# Fitting a nanobody to a RelE/ParE family toxin

How do you grip a protein surface where greasy side chains lie right beside charged ones? Covering the first is rewarding, but taking water away from the second is costly unless you offer a hydrogen bond in return. That is our problem with today's target, a type II toxin-antitoxin system RelE/ParE family toxin from Verrucomicrobiota.

Here is the target: MIRVLLSERIKKTAGKLPPDVREKASQAIADVGPAFGDPHQHRGLGLRKLARRSYEVRVHLQWRVVFIYDGKTLIAYDVMNHDEVLLWLRGQRK

And here is our starting nanobody: QVQLVESGGGLVQAGGSLRLSCAASGSSISNYLTGWYRQAPGKERELVAAILFSGFTSYADSVKGRFTISRDNAKNTVYLQMNSLKPEDTAVYYCNFEPNVLSGRSFGSYQYWGKGTPVTVSS

Folding the sequences together gives this model.
Amino acid sequence: MIRVLLSERIKKTAGKLPPDVREKASQAIADVGPAFGDPHQHRGLGLRKLARRSYEVRVHLQWRVVFIYDGKTLIAYDVMNHDEVLLWLRGQRK
Amino acid sequence: QVQLVESGGGLVQAGGSLRLSCAASGSSISNYLTGWYRQAPGKERELVAAILFSGFTSYADSVKGRFTISRDNAKNTVYLQMNSLKPEDTAVYYCNFEPNVLSGRSFGSYQYWGKGTPVTVSS
């Protein structure tokens, strides 16, 4: 089981989310800890590696939780739509 | 407000079976990620099995194929069926409920734990 921490950024975003999206994001974050490292569970949860240090989990058709991975711990960084994830990834490459 | 009471532990010979129960009160188990952990003397508490919000089950490698986690929402109870028990399974077993981590201002890492039920597997 991997340790999952919440960023200060996602805590702010959570207050602005529609309630149903917040609930689903919360459930997805909780599920990642026990499932991380099992390829079957990754596929079932929609957990995907985005880059060397980044993962996403699909929460809703348009919503993702983005994680930063340091080799031991996942940080739930923010809740974003698909286009925001793409922009965020481009910024991370620098 | 959530209280968890484990039962079903005890002494059993290797190769035997036990069924652990975790009865919950104060909230519906459907609101939580539910799981079983164990702690052997001198060791850290480790995850044994969990029922994810997604409905998938997750197991420690050491128990896959031998243990089965399940739940009964009507009885508000989580179970661990333990088959083909080995002396290495000897531990105190704890039920754990993890709440919604993004709800409210708590941003809760607050988890609910039972008091534990000891399991001893003799050779």
């Amino acid at each position: 089981m991997i340790r999952v921490l919440l960023s200060e950024r996602i805590k702010k975003t959570a207050g602005k989310l529609p309630p149903d999206v917040r609930e689903k994001a919360s459930q997805a974050i909780a599920d990642v800890g026990p499932a991380f490292g099992d390829p079957h569970q990754h596929r079932g949860l929609g957990l995907r590696k985005l880059a060397r240090r980044s993962y996403e989990v699909r929460v809703h058709l348009q919503w993702r939780v983005v994680f930063i991975y340091d080799g031991k711990t996942l940080i739930a960084y923010d809740v974003m739509n698909h286009d925001e994830v793409l922009l965020w990834l481009r910024g991370q490459r620098k | 407000q959530v209280q968890l009471v484990e039962s079903g532990g005890g002494l059993v010979q290797a190769g035997g079976s036990l069924r652990l129960s975790c009865a919950a009160s104060g909230s519906s188990i459907s609101n939580y990620l539910t799981g079983w952990y164990r702690q052997a003397p001198g060791k850290e508490r480790e995850l044994v099995a969990a029922i994810l919000f997604s409905g998938f089950t997750s197991y420690a490698d050491s128990v896959k194929g031998r243990f089965t986690i399940s739940r009964d929402n009507a009885k508000n109870t989580v179970y661990l069926q333990m088959n083909s028990l080995k002396p290495e399974d000897t531990a105190v077993y704890y039920c754990n409920f993890e709440p919604n981590v993004l709800s409210g201002r708590s941003f809760g890492s607050y988890q609910y734990w039972g008091k534990g039920t000891p399991v001893t597997v003799s050779s």

Numbering runs sequentially along each chain, with no antibody scheme. Every structure and outcome here is a computed prediction, untested by experiment. At each step we make substitutions in the binder and compare the variant with the parent, the best design so far.

## 1. Phenylalanine 53 to threonine

We begin in CDR2, with phenylalanine 53 to threonine. The ring rests on the target's Gln27, Ala30 and Asp31, and the backbone hydrogen-bonds to Asp31.

Relative to the parent, the predicted interaction is far weaker. The variant has no reliable pose, so we can only infer that small, polar threonine replaces the ring poorly. We keep phenylalanine.

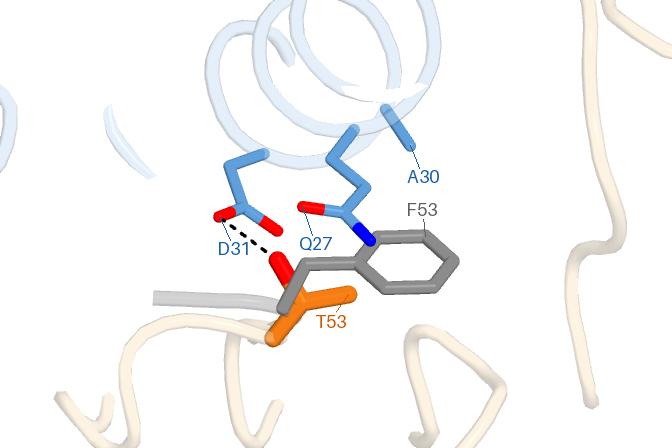
Phenylalanine 53 to threonine beside the target's Gln27, Ala30 and Asp31, with the old side chain gray, the new one orange and the target's residues blue. The close-ups each come from a single predicted structure, whose polar contacts are dashed; the description keeps to bonds found in a majority of the models.

## 2. Leucine 52 to glycine, glycine 104 to arginine

Next come leucine 52 to glycine in CDR2 and glycine 104 to arginine in CDR3. The leucine sits against the target's Asp31 and Pro34, while the glycine has no lasting contact.

With this pair, the binder is expected to bind more tightly. Gly52 only grazes the target, and Arg104 lies against the target's Arg22 despite their like charges. The binder's Leu33 and Ala50 now reach the target's Met1, and Phe56 reaches Asp31, although Phe53 loses its packing on Asp31 and Ser58 its hydrogen bond to Pro34. Removing bulk may let CDR2 settle, but we cannot divide the credit. Both substitutions go forward.

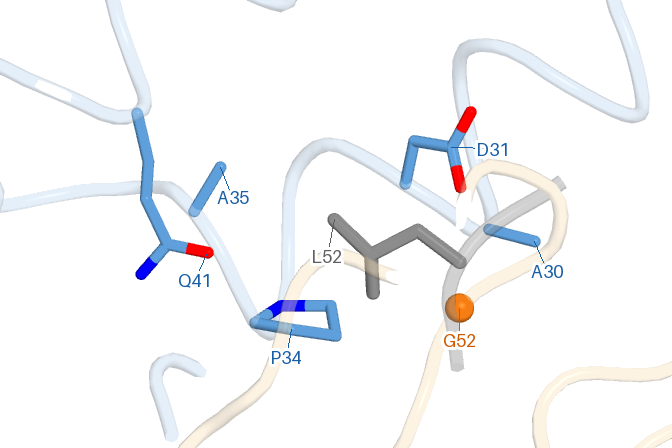
Leucine 52 to glycine, with the target's Ala30, Asp31, Pro34, Ala35 and Gln41.

## 3. Glycine 52 to asparagine

Now try glycine 52 to asparagine, where the glycine just brushes the target's Ala30, Asp31 and Pro34.

Predicted binding falls far below the parent's, and no dependable pose emerges. The amide may be awkward to fit here with its hydrogen bonds satisfied. Glycine stays.

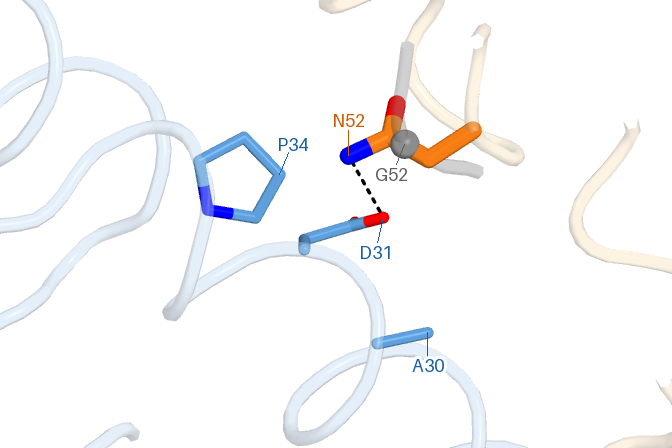
Glycine 52 to asparagine, near the target's Ala30, Asp31 and Pro34.

## 4. Phenylalanine 53 to proline

Consider phenylalanine 53 to proline. In this parent, the ring covers the target's Gln27 and the backbone bonds to Asp31.

Of the two designs, the better predicted binder is the variant. Proline gives up that hydrogen bond but fits against Gln27, Ala30 and Asp31, and the binder's Asn31, in CDR1, gains a hydrogen bond to Gln27. A compact ring probably suits this helix face, and may also steady the loop. Proline joins the parent.

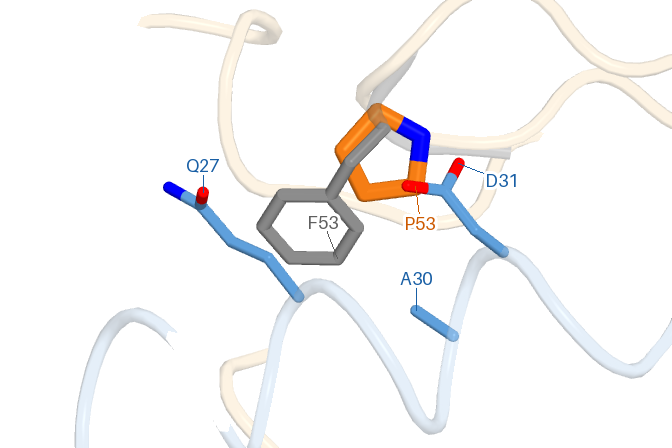
Phenylalanine 53 to proline, with the target's Gln27, Ala30 and Asp31.

## 5. Serine 58 to asparagine, asparagine 100 to valine

This step combines serine 58 to asparagine in CDR2 with asparagine 100 to valine in CDR3. The serine touches the target's Met1 and Pro34 and bonds to the Met1 backbone; the asparagine bonds to the target's Ser26.

Together they yield a tighter predicted binder. Both hydrogen bonds go, but Asn58 keeps the packing and Val100 settles onto the target's Ile29 and Ala30. Meanwhile the binder's Val101 leaves Ser26 and Ile29, and its Leu33 leaves Met1. Nonpolar valine on a nonpolar patch is a plausible explanation, though neither change is tested alone. We keep both.

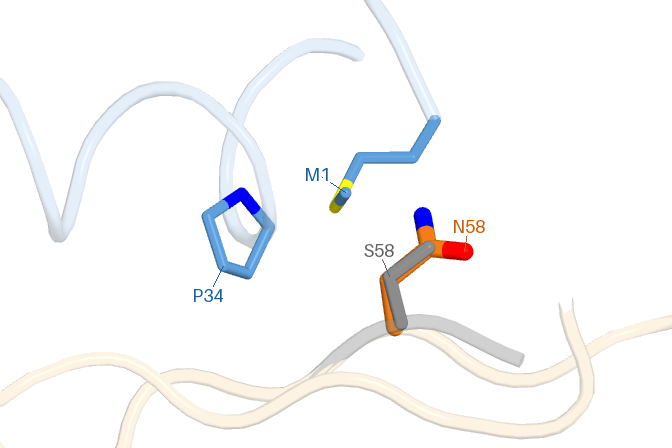
Serine 58 to asparagine, with the target's Met1 and Pro34.

## 6. Asparagine 58 to histidine

Take asparagine 58 to histidine, at a residue lying on the target's Met1 and Pro34.

The modelled interaction is about as strong as the parent's. Histidine keeps both contacts and adds a hydrogen bond to the Met1 backbone, which perhaps only replaces one with water. Asparagine remains.

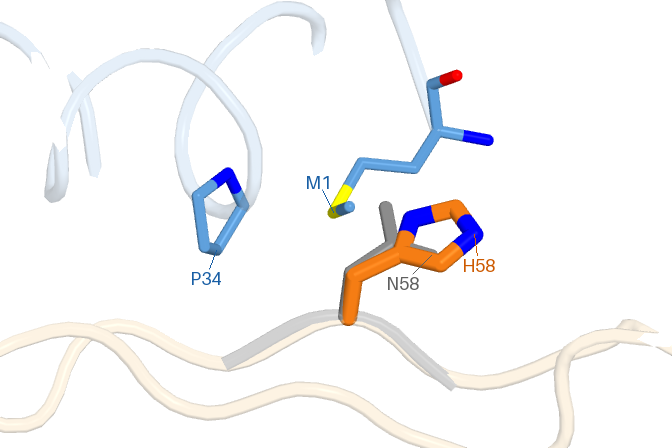
Asparagine 58 to histidine, beside the target's Met1 and Pro34.

## 7. Glycine 52 to isoleucine, glycine 55 to proline

Here we change two CDR2 residues, glycine 52 to isoleucine and glycine 55 to proline. The first skims the target's Ala30, Asp31 and Pro34, and the second skims Asp31.

With these, the binder is expected to bind far less tightly, and it cannot be placed with confidence. Isoleucine may crowd the helix, or proline may forbid a backbone shape the loop needs. Both glycines stay.

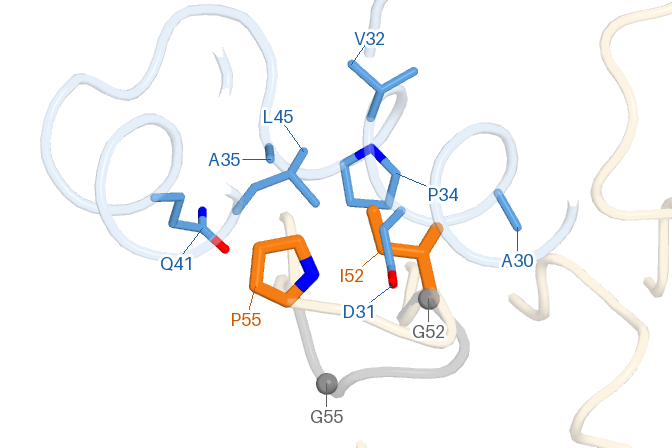
Glycine 52 to isoleucine and glycine 55 to proline, laid onto the parent's pose near the target's Ala30, Asp31, Pro34 and Gln41.

## 8. Alanine 50 to tryptophan, threonine 57 to valine

Still in CDR2, we make alanine 50 to tryptophan and threonine 57 to valine. The alanine touches the target's Met1, and the threonine's backbone bonds to its Gln41.

Predicted binding drops sharply against the parent. Yet Trp50 spreads over the target's Met1, Ile2, Arg3, Gly33 and Pro34, and Val57 keeps the backbone bond. The binder's Asn58 gains a bond to Pro34, while its Asn31 loses the one to Gln27. The big indole may shift the whole binder, so touching more need not mean fitting better. We keep neither.

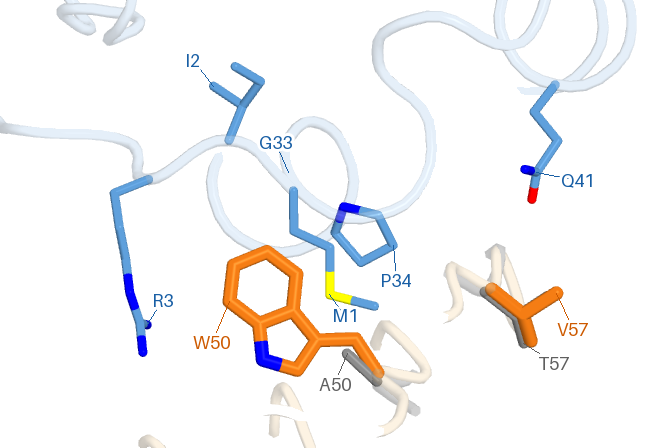
Alanine 50 to tryptophan and threonine 57 to valine, with the target's Met1, Ile2, Arg3, Gly33, Pro34 and Gln41.

## 9. Phenylalanine 107 to tryptophan

Over in CDR3, try phenylalanine 107 to tryptophan. The phenylalanine makes only glancing contact with the target's Lys11.

Neither design is clearly the better predicted binder. Tryptophan lies more fully on Lys11, and the binder's Leu102 gains a backbone bond to the target's Ser26. A flexible lysine may offer little reward for extra cover. Phenylalanine stays.

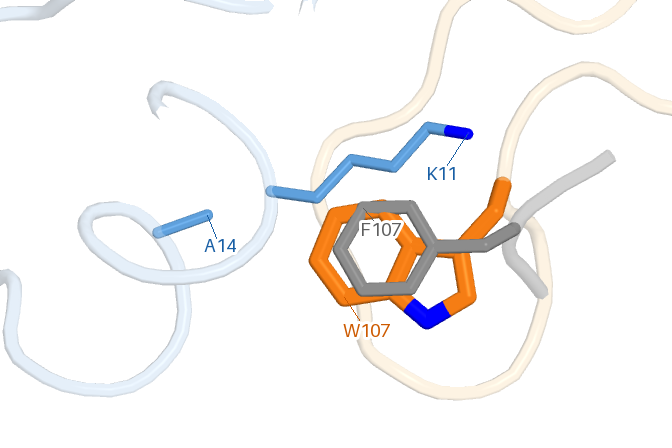
Phenylalanine 107 to tryptophan, near the target's Lys11 and Ala14.

## 10. Asparagine 58 to lysine

Now asparagine 58 to lysine, again over the target's Met1 and Pro34.

This yields a binder predicted to be roughly equivalent to the parent. Lysine keeps both contacts, while the framework's Leu47 loses Met1. With asparagine, histidine and lysine faring alike, this position seems tolerant. The parent is unchanged.

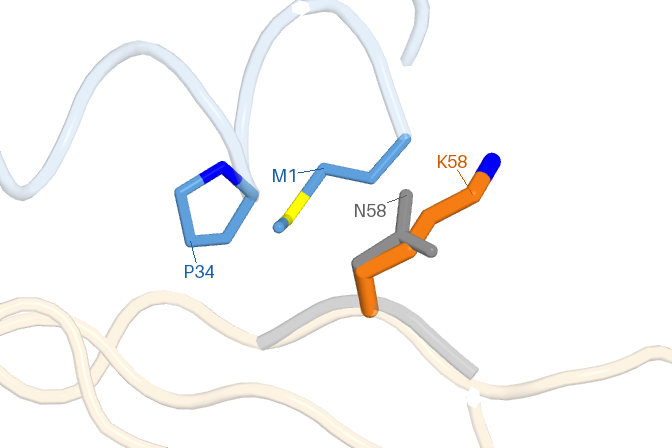
Asparagine 58 to lysine, with the target's Met1 and Pro34.

## 11. Proline 53 to tyrosine

Next is proline 53 to tyrosine. The proline nestles against the target's Gln27, Ala30 and Asp31.

The substitution makes the predicted interaction weaker. Tyrosine restores the backbone bond to Asp31 but packs only on Gln27, just as phenylalanine did before step 4. Proline's close fit appears to be worth more than that bond, and we retain it.

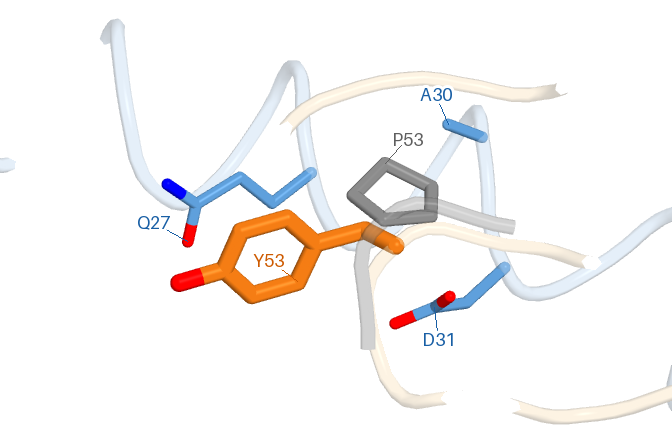
Proline 53 to tyrosine, beside the target's Gln27, Ala30 and Asp31.

## 12. Serine 109 to isoleucine

We turn to serine 109 to isoleucine, at a CDR3 residue with no consistent target contact.

With isoleucine, the binder is expected to bind more tightly. The new side chain lies along the target's strand at Val4, Leu5 and Leu6. The binder's Phe107 also reaches Leu6, and its Val100 and Leu102 engage Ser26 further, though Leu102 leaves Ile10. Burying this hydrophobic strand is the likely gain, and isoleucine goes forward.

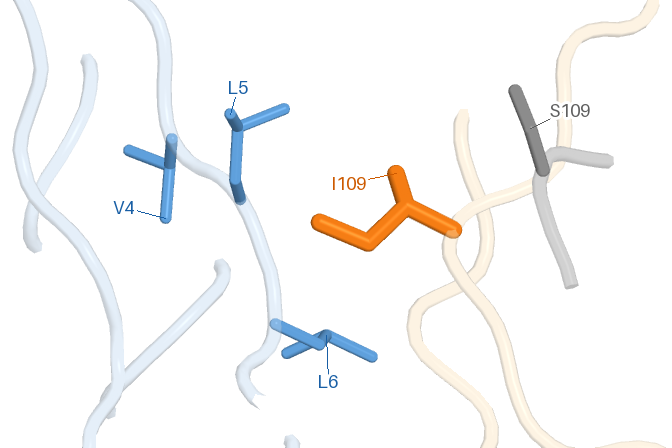
Serine 109 to isoleucine, with the earlier binder laid onto the new pose beside the target's Val4, Leu5 and Leu6.

## 13. Valine 100 to alanine, glycine 108 to valine

Two CDR3 substitutions follow, valine 100 to alanine and glycine 108 to valine. The valine covers the target's Ser26, Ile29 and Ala30, with a backbone bond to Ser26; the glycine grazes its Leu6.

Predicted binding is down from the parent. Ala100 scarcely reaches Ser26 and Ile29, and Val108 still only grazes Leu6. Lost packing at 100 is a likely cause, although valine at 108 could also strain the loop. Neither is kept.

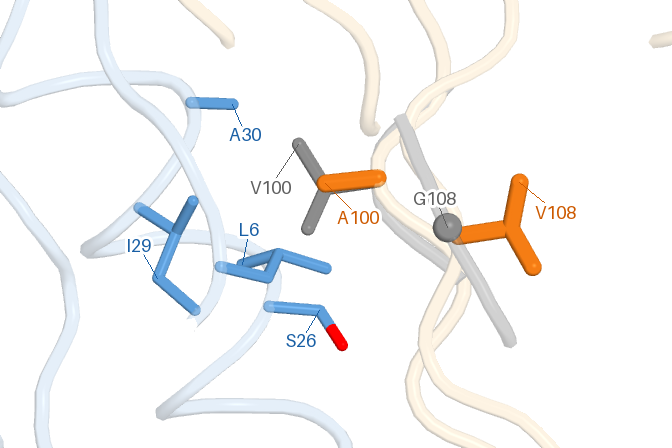
Valine 100 to alanine and glycine 108 to valine, with the target's Leu6, Ser26, Ile29 and Ala30.

## 14. Threonine 57 to isoleucine

Back in CDR2, we make threonine 57 to isoleucine, where the backbone bonds to the target's Gln41.

Variant and parent come out about level in predicted binding. The bond survives, and the binder's Phe56 picks up the target's Pro34. A contact made through the backbone presumably depends little on the side chain. Threonine stays.

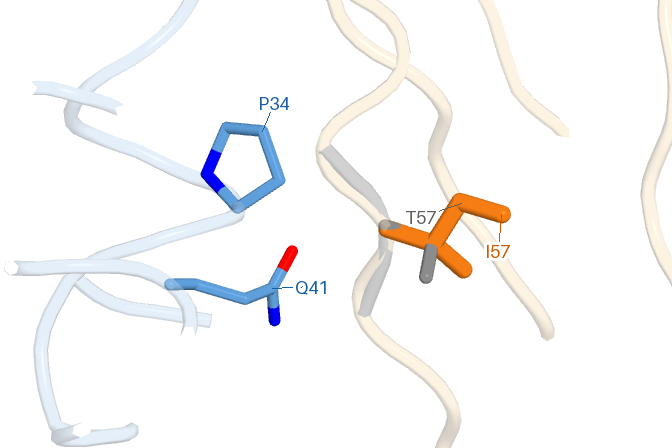
Threonine 57 to isoleucine, near the target's Pro34 and Gln41.

## 15. Glycine 52 to serine, phenylalanine 56 to isoleucine

Now pair glycine 52 to serine with phenylalanine 56 to isoleucine. The glycine lightly meets the target's Ala30, Asp31 and Pro34, while the ring spans Asp31, Ala35, Gln41, Gly44 and Leu45.

The result is a binder predicted to be about equal to the parent. Ser52 hydrogen-bonds to Asp31, and Ile56 covers Pro34, Ala35, Gln41 and Leu45. The binder's Asn58 gains a bond to Pro34, but Pro53 loses Asp31 and Thr57 loses its bond to Gln41. Gains and losses may cancel, and the parent stands.

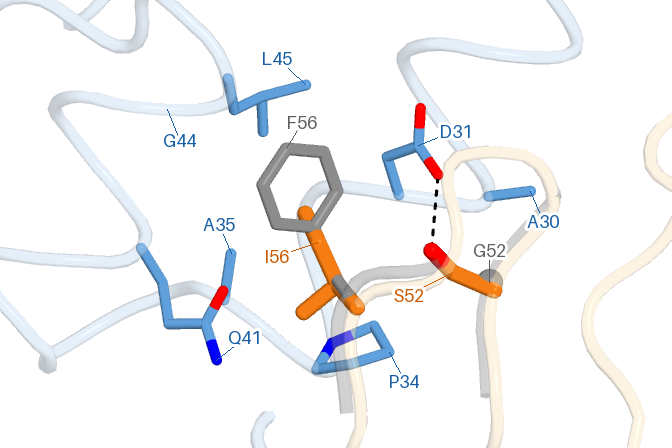
Glycine 52 to serine and phenylalanine 56 to isoleucine, with the target's Asp31, Pro34, Ala35, Gln41, Gly44 and Leu45.

## 16. Glycine 52 to valine, arginine 104 to lysine

Consider glycine 52 to valine with arginine 104 to lysine. The glycine hardly touches the target's Ala30, Asp31 and Pro34. The arginine now rests on the target's Gly15 and bonds to its backbone.

Relative to the parent, the modelled interaction is much weaker. Val52 presses on Asp31 and Pro34, and Lys104 touches Gly15 without the bond. Although the binder's Asn58 gains a bond to Pro34, its Asn31 loses Glu23, Phe56 loses Asp31 and Thr57 loses Gln41. Valine may wedge CDR2 away, but lysine could share the blame. We keep neither.

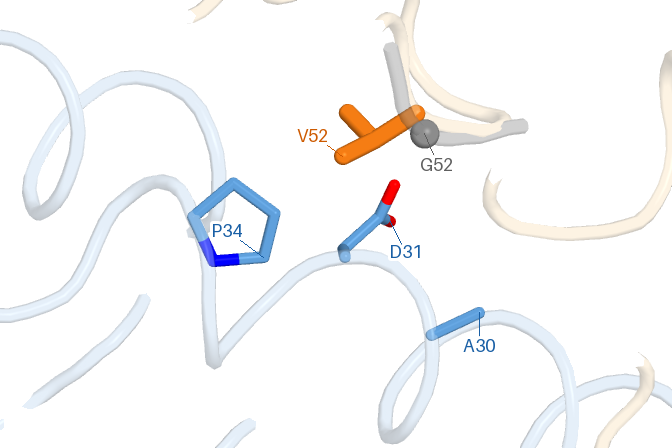
Glycine 52 to valine, beside the target's Ala30, Asp31 and Pro34.

## 17. Glycine 52 to tyrosine, isoleucine 109 to leucine

Here we have glycine 52 to tyrosine and isoleucine 109 to leucine. The glycine sits just off the target's Ala30, Asp31 and Pro34, and the isoleucine lies on its Val4, Leu5 and Leu6.

This variant is expected to bind far less tightly, and has no trustworthy pose. Given the other results at 52, tyrosine's bulk is the likelier cause, though we never see leucine 109 alone. The parent stays.

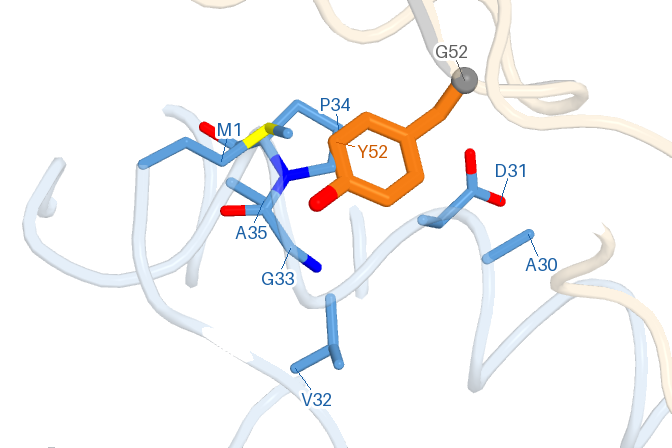
Glycine 52 to tyrosine, laid onto the parent's pose near the target's Met1, Ala30, Asp31, Gly33 and Pro34.

## What this target wants

The best design comes from step 12 and carries Gly52, Pro53, Asn58, Val100, Arg104 and Ile109. It is predicted to bind far better than the start, with a confidently modelled interface.

Its sequence is: QVQLVESGGGLVQAGGSLRLSCAASGSSISNYLTGWYRQAPGKERELVAAIGPSGFTNYADSVKGRFTISRDNAKNTVYLQMNSLKPEDTAVYYCNFEPVVLSRRSFGIYQYWGKGTPVTVSS

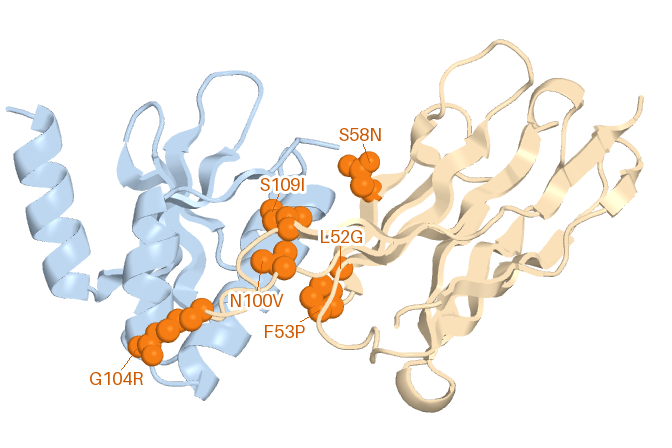
The final complex, with the target pale blue, the binder pale orange and the side chains that differ from the start as orange spheres.

In CDR3, the predictions favor hydrophobic side chains. Ile109 and Phe107 cover the target's strand around Leu6, while Val100 and Leu102 cover its helix around Ile29. Arg104 bonds to the target's Gly15 backbone, though its own contribution is never isolated.

In CDR2, they favor a close fit: glycine at 52, compact proline at 53, and a hydrophobic residue at 56 against the target's Ala35 and Leu45. Polar partners complete the interface, with the binder's Ser54 bonding to the target's Asp31, the Thr57 backbone to Gln41, and Asn31 of CDR1 to Glu23 and Gln27. The side chains at 57 and 58 allow some freedom.

Above all, the predictions argue against anything larger than serine at 52. They also disfavor threonine or tyrosine at 53 and, from paired substitutions only, tryptophan at 50, proline at 55 and alanine at 100.